The target is a regulatory protein from Streptomyces, or possibly one domain of it: MTEAPHPSGTPDVQGAQIRVFSPNAGLVDGVPVTAPPYGDIQDVVLSILQQRAQQMGGPALAAITDDRFGSTIHLLVHPDGSTEQLA

The starting design is a helical minibinder of 92 residues: QKKKKILKVLKKMYEKILELFENEEDLFEEVIEEFEEEAEEEEEEEVAILARAFIQGIRRAARLRRRNRRRFRSKLLFYLALLAELIIEAEQ

Predicted structure:
Amino acid sequence: MTEAPHPSGTPDVQGAQIRVFSPNAGLVDGVPVTAPPYGDIQDVVLSILQQRAQQMGGPALAAITDDRFGSTIHLLVHPDGSTEQLA
Amino acid sequence: QKKKKILKVLKKMYEKILELFENEEDLFEEVIEEFEEEAEEEEEEEVAILARAFIQGIRRAARLRRRNRRRFRSKLLFYLALLAELIIEAEQ
């Protein structure tokens, strides 16, 4: 099987859609996530993005909306864990 | 008045976190203590709460400085990015 029968409709350039509700709770692509006992939601988010980057073999893009502040930021997380801010 | 005051504090927070990002090993305690002192002096409740939330997050991140320098720097960048957007919103 060289090609999937249903190739369209799958976003492949959007990156992760992340929302942060509090220091210990948020969503990653609509899936609830919580912080570990002595971490914070940033650790959970950055770990997930790094894991995706490792699986892809390249940087993982994310749009992160923090409901506490009402702002959205865009990050690029590399497989080695380094992070860049996008415009 | 409230908008102008919030903008001033956001810019100060950005400067402090940028200083930590650039000087993380040498000056961390000095910079964070200054940040804490300034946050305690802030009279506007809303702004003081915001500053304390960032300080708490940074102190948590600092527990990783020796074990995972990249994660520590990524968390600081996360805060810098958030503050940059809040500053842009406050200027509008």

The site spans a target helix carrying Gln42, Asp43, Leu46, Ser47 and Gln50, strands carrying Ile64, Ile73, Leu75, Thr83 and Gln85, and loops carrying Asp40, Phe69 and Asp80. The binder meets it mainly through its fourth helix, with some help from the third. None of these binders has been made or tested, so all structures and binding effects are predictions. Each trial alters the best design so far, called the reference, and is compared with it.

Trial 1 incorporates F54G, which is predicted to reduce affinity. Phe54, on the binder's third helix, lies against target Phe69, and with glycine there the complex has no reliable pose. Removing the ring probably costs a hydrophobic contact, and glycine may also loosen the helix. The reference keeps Phe54.

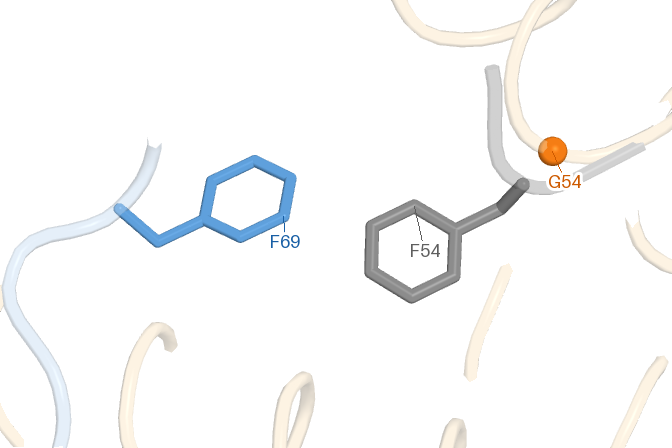
F54G beside target Phe69, with the old side chain in gray, the new one in orange and target residues in blue. Each close-up shows one of several predicted models, with close polar atoms joined by dashes; some don't hold up in repeat predictions, and the text doesn't count them.

With Y79S+L82K in trial 2, the binder is predicted to rank far below the reference. On the fourth helix, Tyr79 hydrogen-bonds to and rests on target Gln42, while Leu82 covers target Phe69 and Ile73. The variant cannot be placed with confidence. Serine may be too short to reach Gln42, and lysine brings a charge to a greasy surface, but the two effects cannot be separated. Neither change is kept.

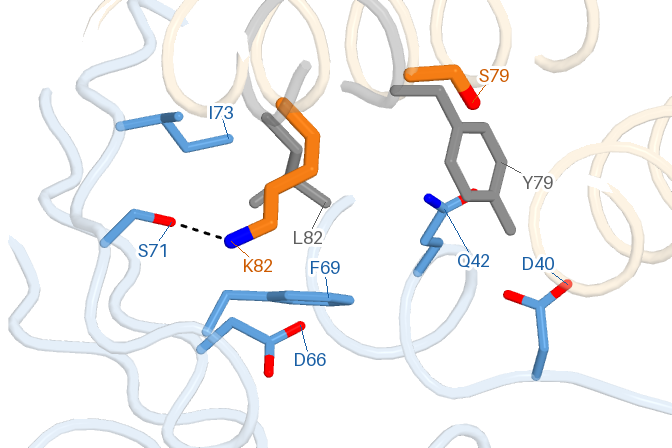
Y79S+L82K near target Gln42, Phe69 and Ile73.

Against the reference, the L86M variant of trial 3 wins on predicted affinity. Both leucine and methionine at this fourth-helix position contact target Phe69, so the contacts alone do not explain the gain. The flexible, unbranched methionine may fit the ring more closely. Met86 joins the reference.

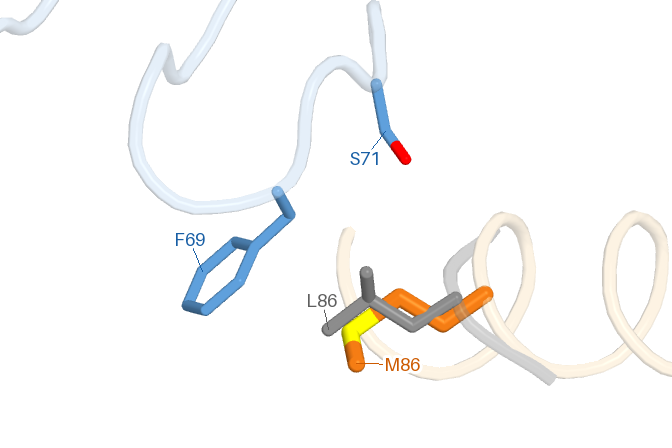
L86M next to target Phe69 and Ser71.

Due to R60A+R70W in trial 4, the modelled interaction is severely undermined. Binder Arg60, on the third helix, hydrogen-bonds to the backbone of target Gly39 and touches Asp40, whereas alanine makes no lasting contact. Binder Arg70, on the fourth, lies along target Asp80, Gly81 and Ser82. Trp70 instead settles among target Leu46, Ile64, Phe69, Ile73 and Leu75, with the binder in a different pose. The large ring may favor that hydrophobic patch at the expense of the original arrangement, though losing Arg60 could also contribute. Both changes are dropped.

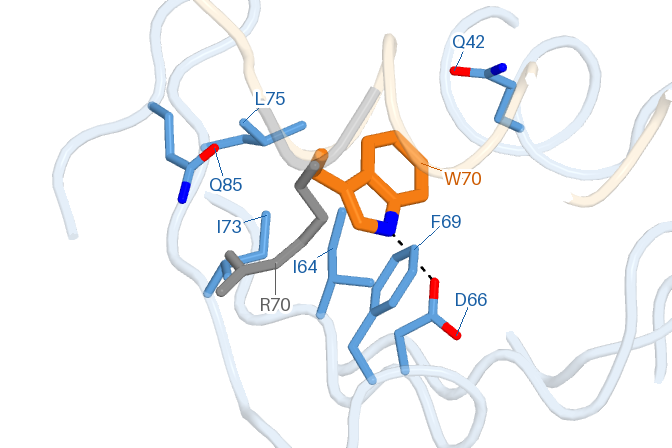
R70W among target Ile64, Phe69, Ile73 and Leu75, with the earlier binder superimposed on the new pose.

Incorporating A53I+K75M in trial 5 is expected to boost affinity. Ala53, on the binder's third helix, has no regular partner, but isoleucine reaches target Phe69. Met75 gives up the salt bridges that Lys75 makes with target Asp40 and Asp43, yet still lies against both. Binder Arg60 now pairs with Asp40, which may compensate. Extra cover for Phe69 is a plausible benefit, but the credit belongs to the pair, and both are carried forward.

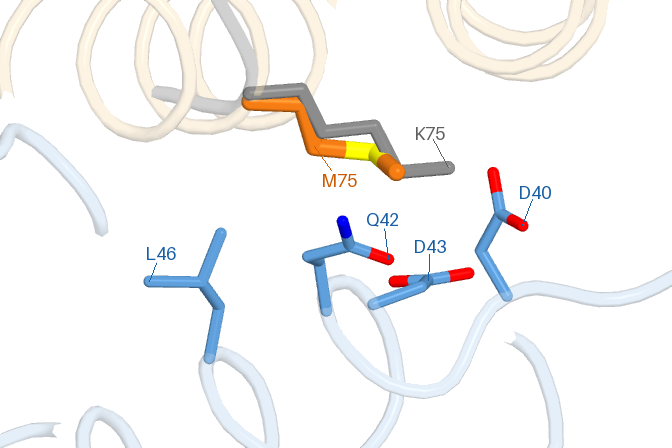
K75M alongside target Asp40, Gln42, Asp43 and Leu46.

With R70E+E89D in trial 6, the binder is predicted to rank alongside the reference. Glu70 loses the arginine's salt bridge to target Asp80 and retains only target Ser82 as a partner. Near the end of the fourth helix, Glu89 merely grazes target Gly70, and aspartate has no stable contact. A tie despite the charge reversal suggests that the Asp80 bridge contributes little. The reference stands.

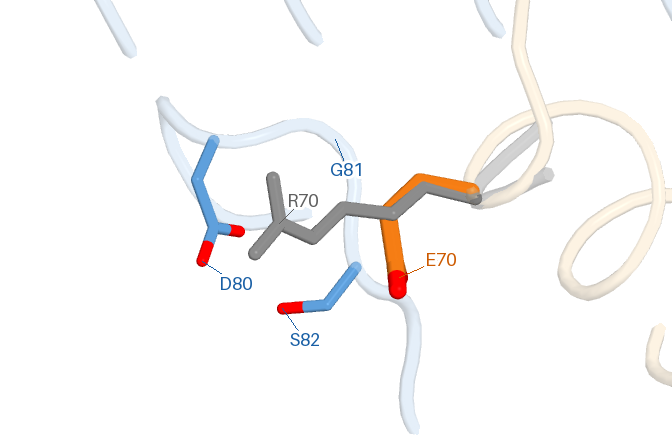
R70E by target Asp80, Gly81 and Ser82.

In trial 7, the R70N+A84N variant ties with the reference on predicted affinity. Asn70 replaces the salt bridge with a hydrogen bond to the backbone of target Asp80 and still touches Gly81 and Ser82. Binder residue 84 only brushes target Gln85, whether alanine or asparagine. The loop around Asp80 seems to accept quite different polar partners. Neither change is adopted.

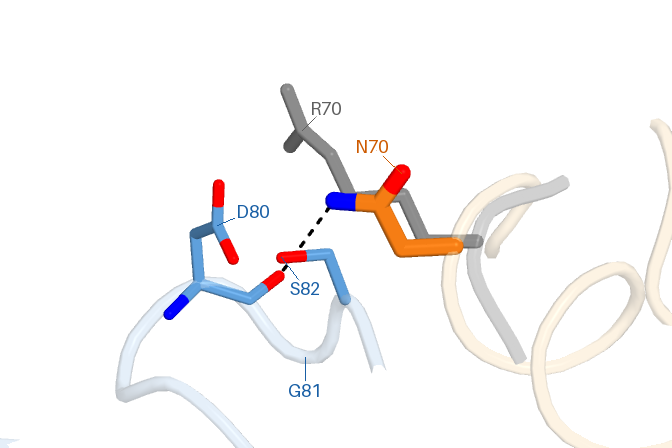
R70N by target Asp80, Gly81 and Ser82.

Trial 8 brings L50K+A81R, which leaves the modelled strength of the interaction about the same. Binder Lys50 contacts target Phe69 as leucine does. Binder Arg81 preserves alanine's contacts with target Ile73 and Gln85 and adds a hydrogen bond to Gln85, while small gains and losses appear elsewhere. Both long side chains can probably pack with their carbon stems and leave their charges in water. The reference is unchanged.

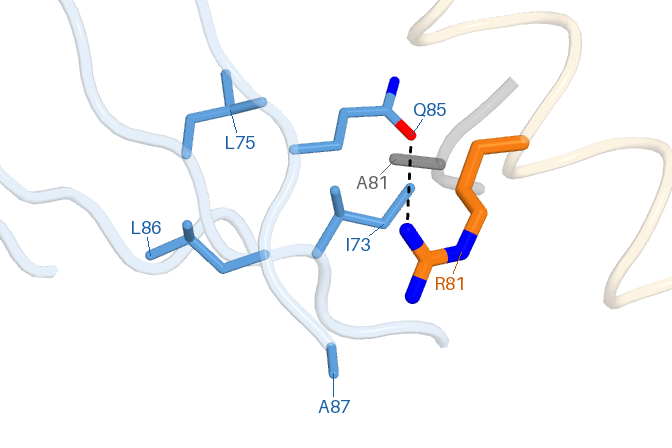
A81R near target Ile73, Leu75 and Gln85.

Incorporating S74A+Y79K in trial 9 is predicted to raise affinity. Binder Ser74 hydrogen-bonds to target Thr83 and the backbone of Gly81, whereas alanine packs against Leu46 and Thr83. Binder Lys79 maintains the tyrosine's hydrogen bond to target Gln42. Elsewhere, binder Arg60 loses its bridge to target Asp40, and binder Leu82 its contact with target Asp66. Alanine favors helices and may suit the nonpolar Leu46, and lysine may suit the acidic surroundings, but neither is tested alone. Both enter the reference.

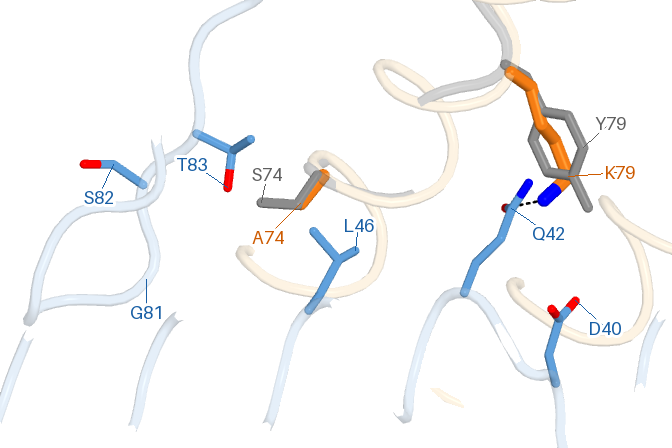
S74A+Y79K with target Asp40, Gln42, Leu46 and Thr83.

With I53V+E89N in trial 10, the binder is expected to rank level with the reference. In this model binder Ile53 only skims target Arg68 and Phe69, and valine does likewise. Binder residue 89 stays in faint contact with target Gly70 and Ser71. Such light contacts probably leave little to gain or lose, and neither change is retained.

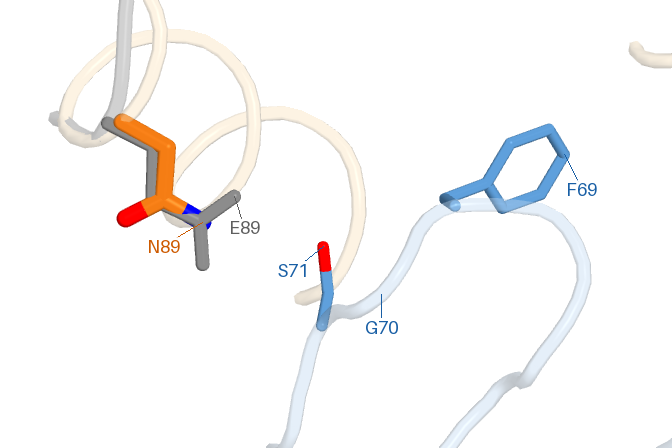
E89N near target Phe69, Gly70 and Ser71.

Against the reference, the R70Y+A81R variant of trial 11 loses heavily on predicted affinity. Binder Arg70 holds the target's Asp80 loop and Ala81 sits on target Ile73 and Gln85, but the variant yields no trustworthy pose. Arg81 is tolerated in trial 8, albeit in a different background, so suspicion falls on Tyr70. Together with trial 4, this suggests that position 70 accommodates an aromatic ring poorly. The pair is discarded.

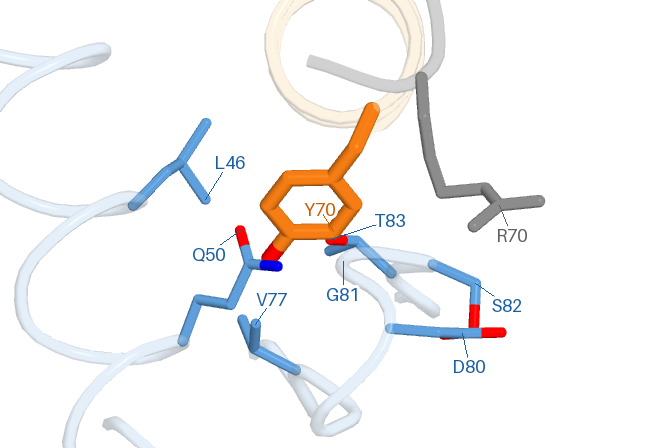
R70Y near target Leu46, Gln50 and Asp80, with the variant superimposed on the earlier design's pose.

Due to A84E+E85Q in trial 12, the modelled interaction is reinforced. Binder residue 84 has no consistent target contact before or after, and residue 85 just grazes target Ser71, Thr72 and Ile73 in both forms. Their own contacts therefore do not explain the result. Elsewhere, binder Lys79 gains a salt bridge to target Asp40 and packs against Gln42, and binder Ile53 settles onto target Phe69. Moving the negative charge one position along may subtly reseat the helix. Both changes are carried forward.

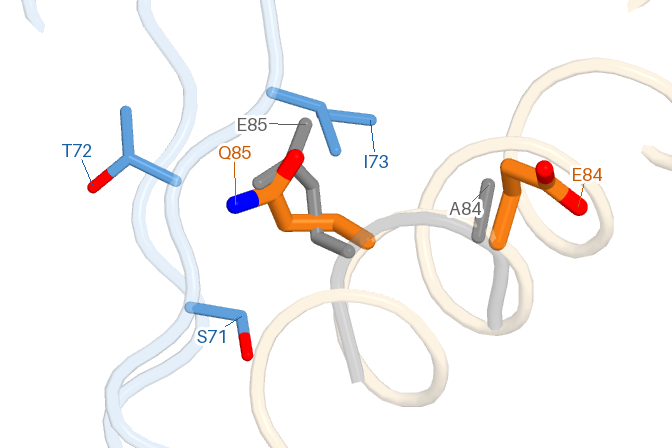
A84E+E85Q with target Ser71, Thr72 and Ile73.

Incorporating R71W+M75Y in trial 13 is predicted to reduce affinity sharply. Binder Arg71 forms a salt bridge with target Asp43, hydrogen-bonds to its backbone and to Gln50, and lies across Leu46 and Ser47. Binder Met75 rests on target Asp40, Asp43 and Leu46. With both replaced, no dependable pose emerges. Tryptophan cannot reproduce the arginine's polar network, and two rings a turn apart may crowd the target helix, though either change could be responsible. Both are rejected.

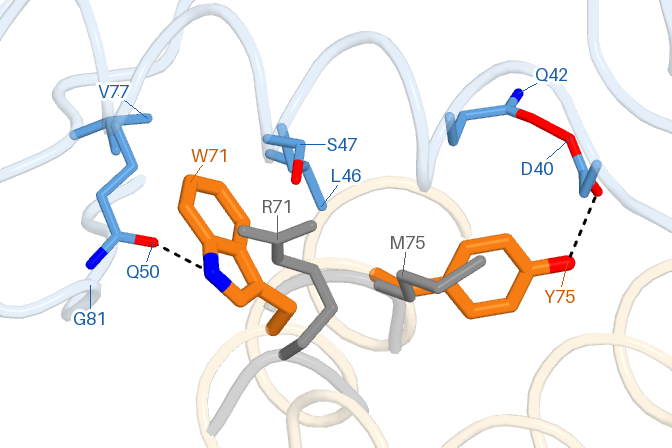
R71W+M75Y facing target Asp40, Leu46, Ser47 and Gln50.

With L77V in trial 14, the binder's predicted rank matches that of the reference. Leu77, on the fourth helix, hardly reaches target Thr83 here, while valine contacts both Thr83 and Glu84. The added packing brings no clear benefit, perhaps because it is peripheral. Leu77 stays.

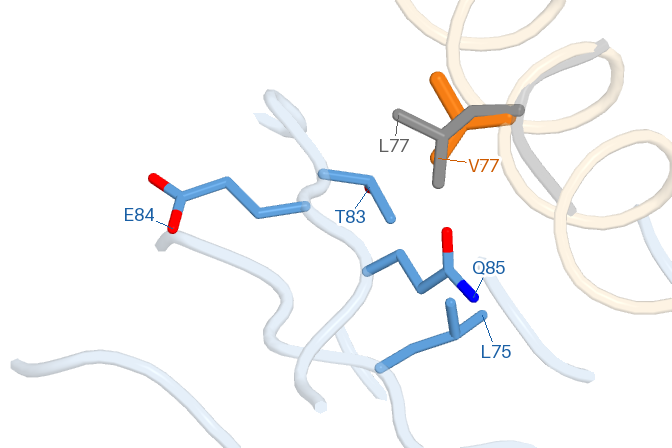
L77V beside target Thr83, Glu84 and Gln85.

In trial 15, the K2E+L50I variant ties with the reference on computed affinity. Residue 2, on the binder's first helix, does not engage the target in either form. Ile50 touches target Phe69 more lightly than leucine does, while binder Leu82 shifts from target Ile73 toward Asp66 and Phe69. As in trial 8, position 50 appears forgiving. The reference stands.

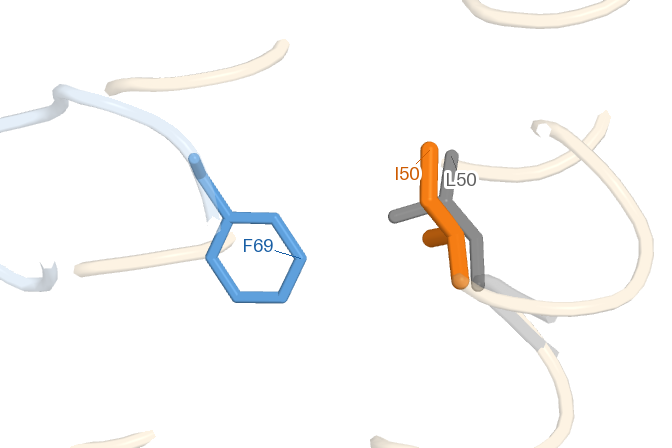
L50I next to target Phe69.

Trial 16 brings F28I+R73K, and the predicted strength of the interaction is essentially undisturbed. Neither residue 28, on the binder's second helix, nor residue 73, on its fourth, holds a target contact before or after. Binder Arg71 gains a hydrogen bond to target Ser47, without evident benefit. Neither change is kept.

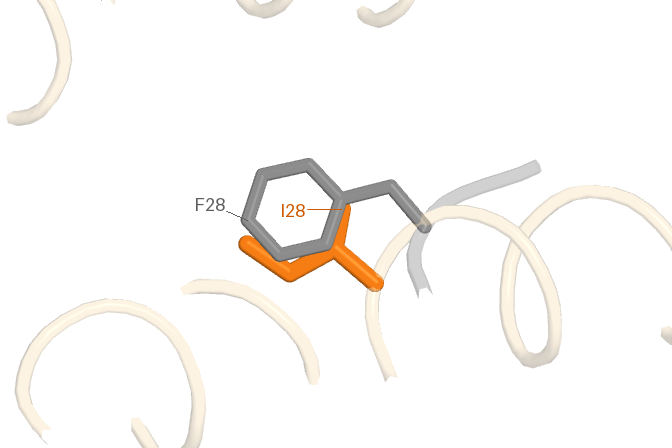
F28I, with no target residue near enough to draw.

Incorporating A51I in trial 17 is not expected to alter affinity appreciably. This third-helix position makes no sustained target contact with either side chain. Elsewhere, binder Arg63 gains a hydrogen bond to the backbone of target Tyr38, while binder Lys79 loses its bridge to target Asp40 and nears the like-charged target Arg68. These shifts may be minor or may cancel. Ala51 stays.

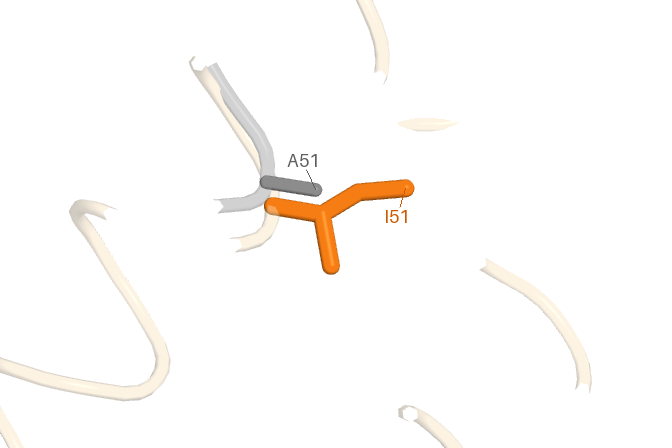
A51I, with no target residue within the close-up.

With I49R+I55V in trial 18, the binder is predicted to rank about even with the reference. Neither third-helix isoleucine engages the target. Arg49 just reaches target Arg68, apparently too lightly for the like charges to matter, and Val55 remains out of contact. The reference is unchanged.

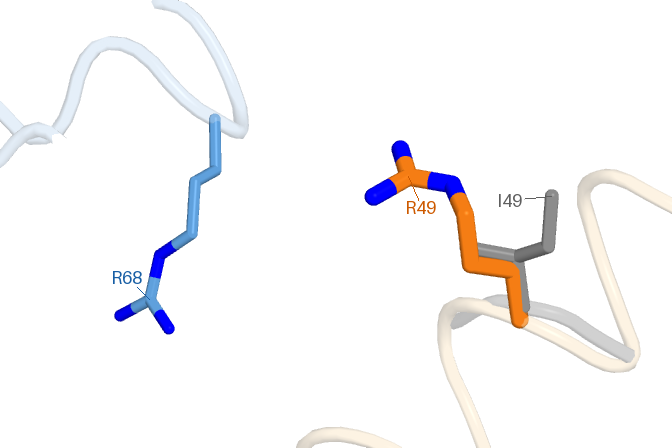
I49R near target Arg68.

Against the reference, the L82A+E89D variant of trial 19 loses on predicted affinity. Binder Leu82 packs against target Ile73, which alanine scarcely reaches. Binder Glu89 now hydrogen-bonds to target Ser71, and the shorter aspartate only brushes it. Lost hydrophobic packing is the likelier cause, since E89D is tolerated in trial 6, but Glu89 lacks that hydrogen bond there, so both changes may matter. Neither is adopted.

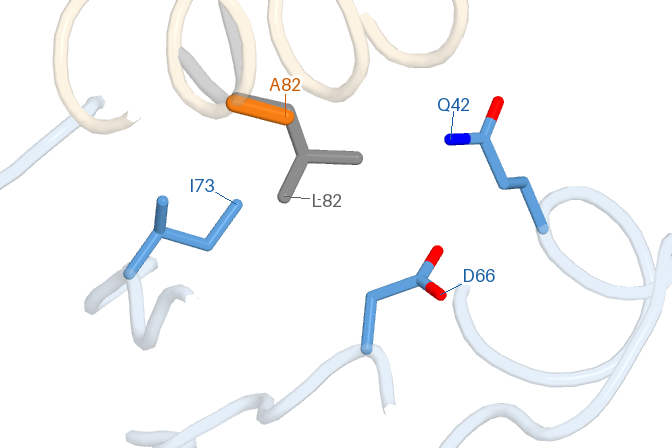
L82A near target Gln42, Asp66 and Ile73.

The best design overall is the reference set in trial 12, carrying A53I+S74A+K75M+Y79K+A84E+E85Q+L86M. It is predicted to bind far better than the start, and its interface is modelled with confidence.

Its sequence is: QKKKKILKVLKKMYEKILELFENEEDLFEEVIEEFEEEAEEEEEEEVAILARIFIQGIRRAARLRRRNRRRFRAMLLFKLALLEQMIIEAEQ

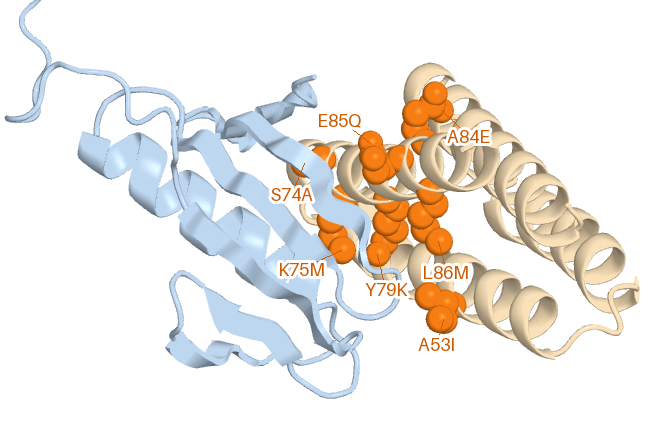
The final complex, with the target in pale blue, the binder in pale orange and side chains that differ from the start as orange spheres.

The predictions favor a hydrophobic center with polar contacts around it. Target Phe69 is covered by binder Leu50, Ile53, Phe54 and Met86. Phenylalanine at 54 and methionine at 86 have the most direct support, while 50 and 53 allow some variation. Binder Phe78 lies against target Leu46, Ile64, Ile73 and Leu75 and looks central, although no trial varies it. Beside it, position 82 appears to need a sizeable nonpolar side chain for target Ile73.

Along the target helix, the favored binder residues are arginine at 71 for Asp43 and Gln50, flexible methionine at 75, and lysine at 79 for Asp40 and Gln42, with a small alanine at 74 against target Thr83. At the edges, binder position 70 accepts arginine, glutamate or asparagine, Arg60 and Glu89 supply hydrogen bonds, and Glu84 with Gln85 is favored as a pair. The predictions argue against glycine at 54 and, with the caution due to paired changes, against aromatic rings at 70, rings at both 71 and 75, and a tiny or charged side chain at 82.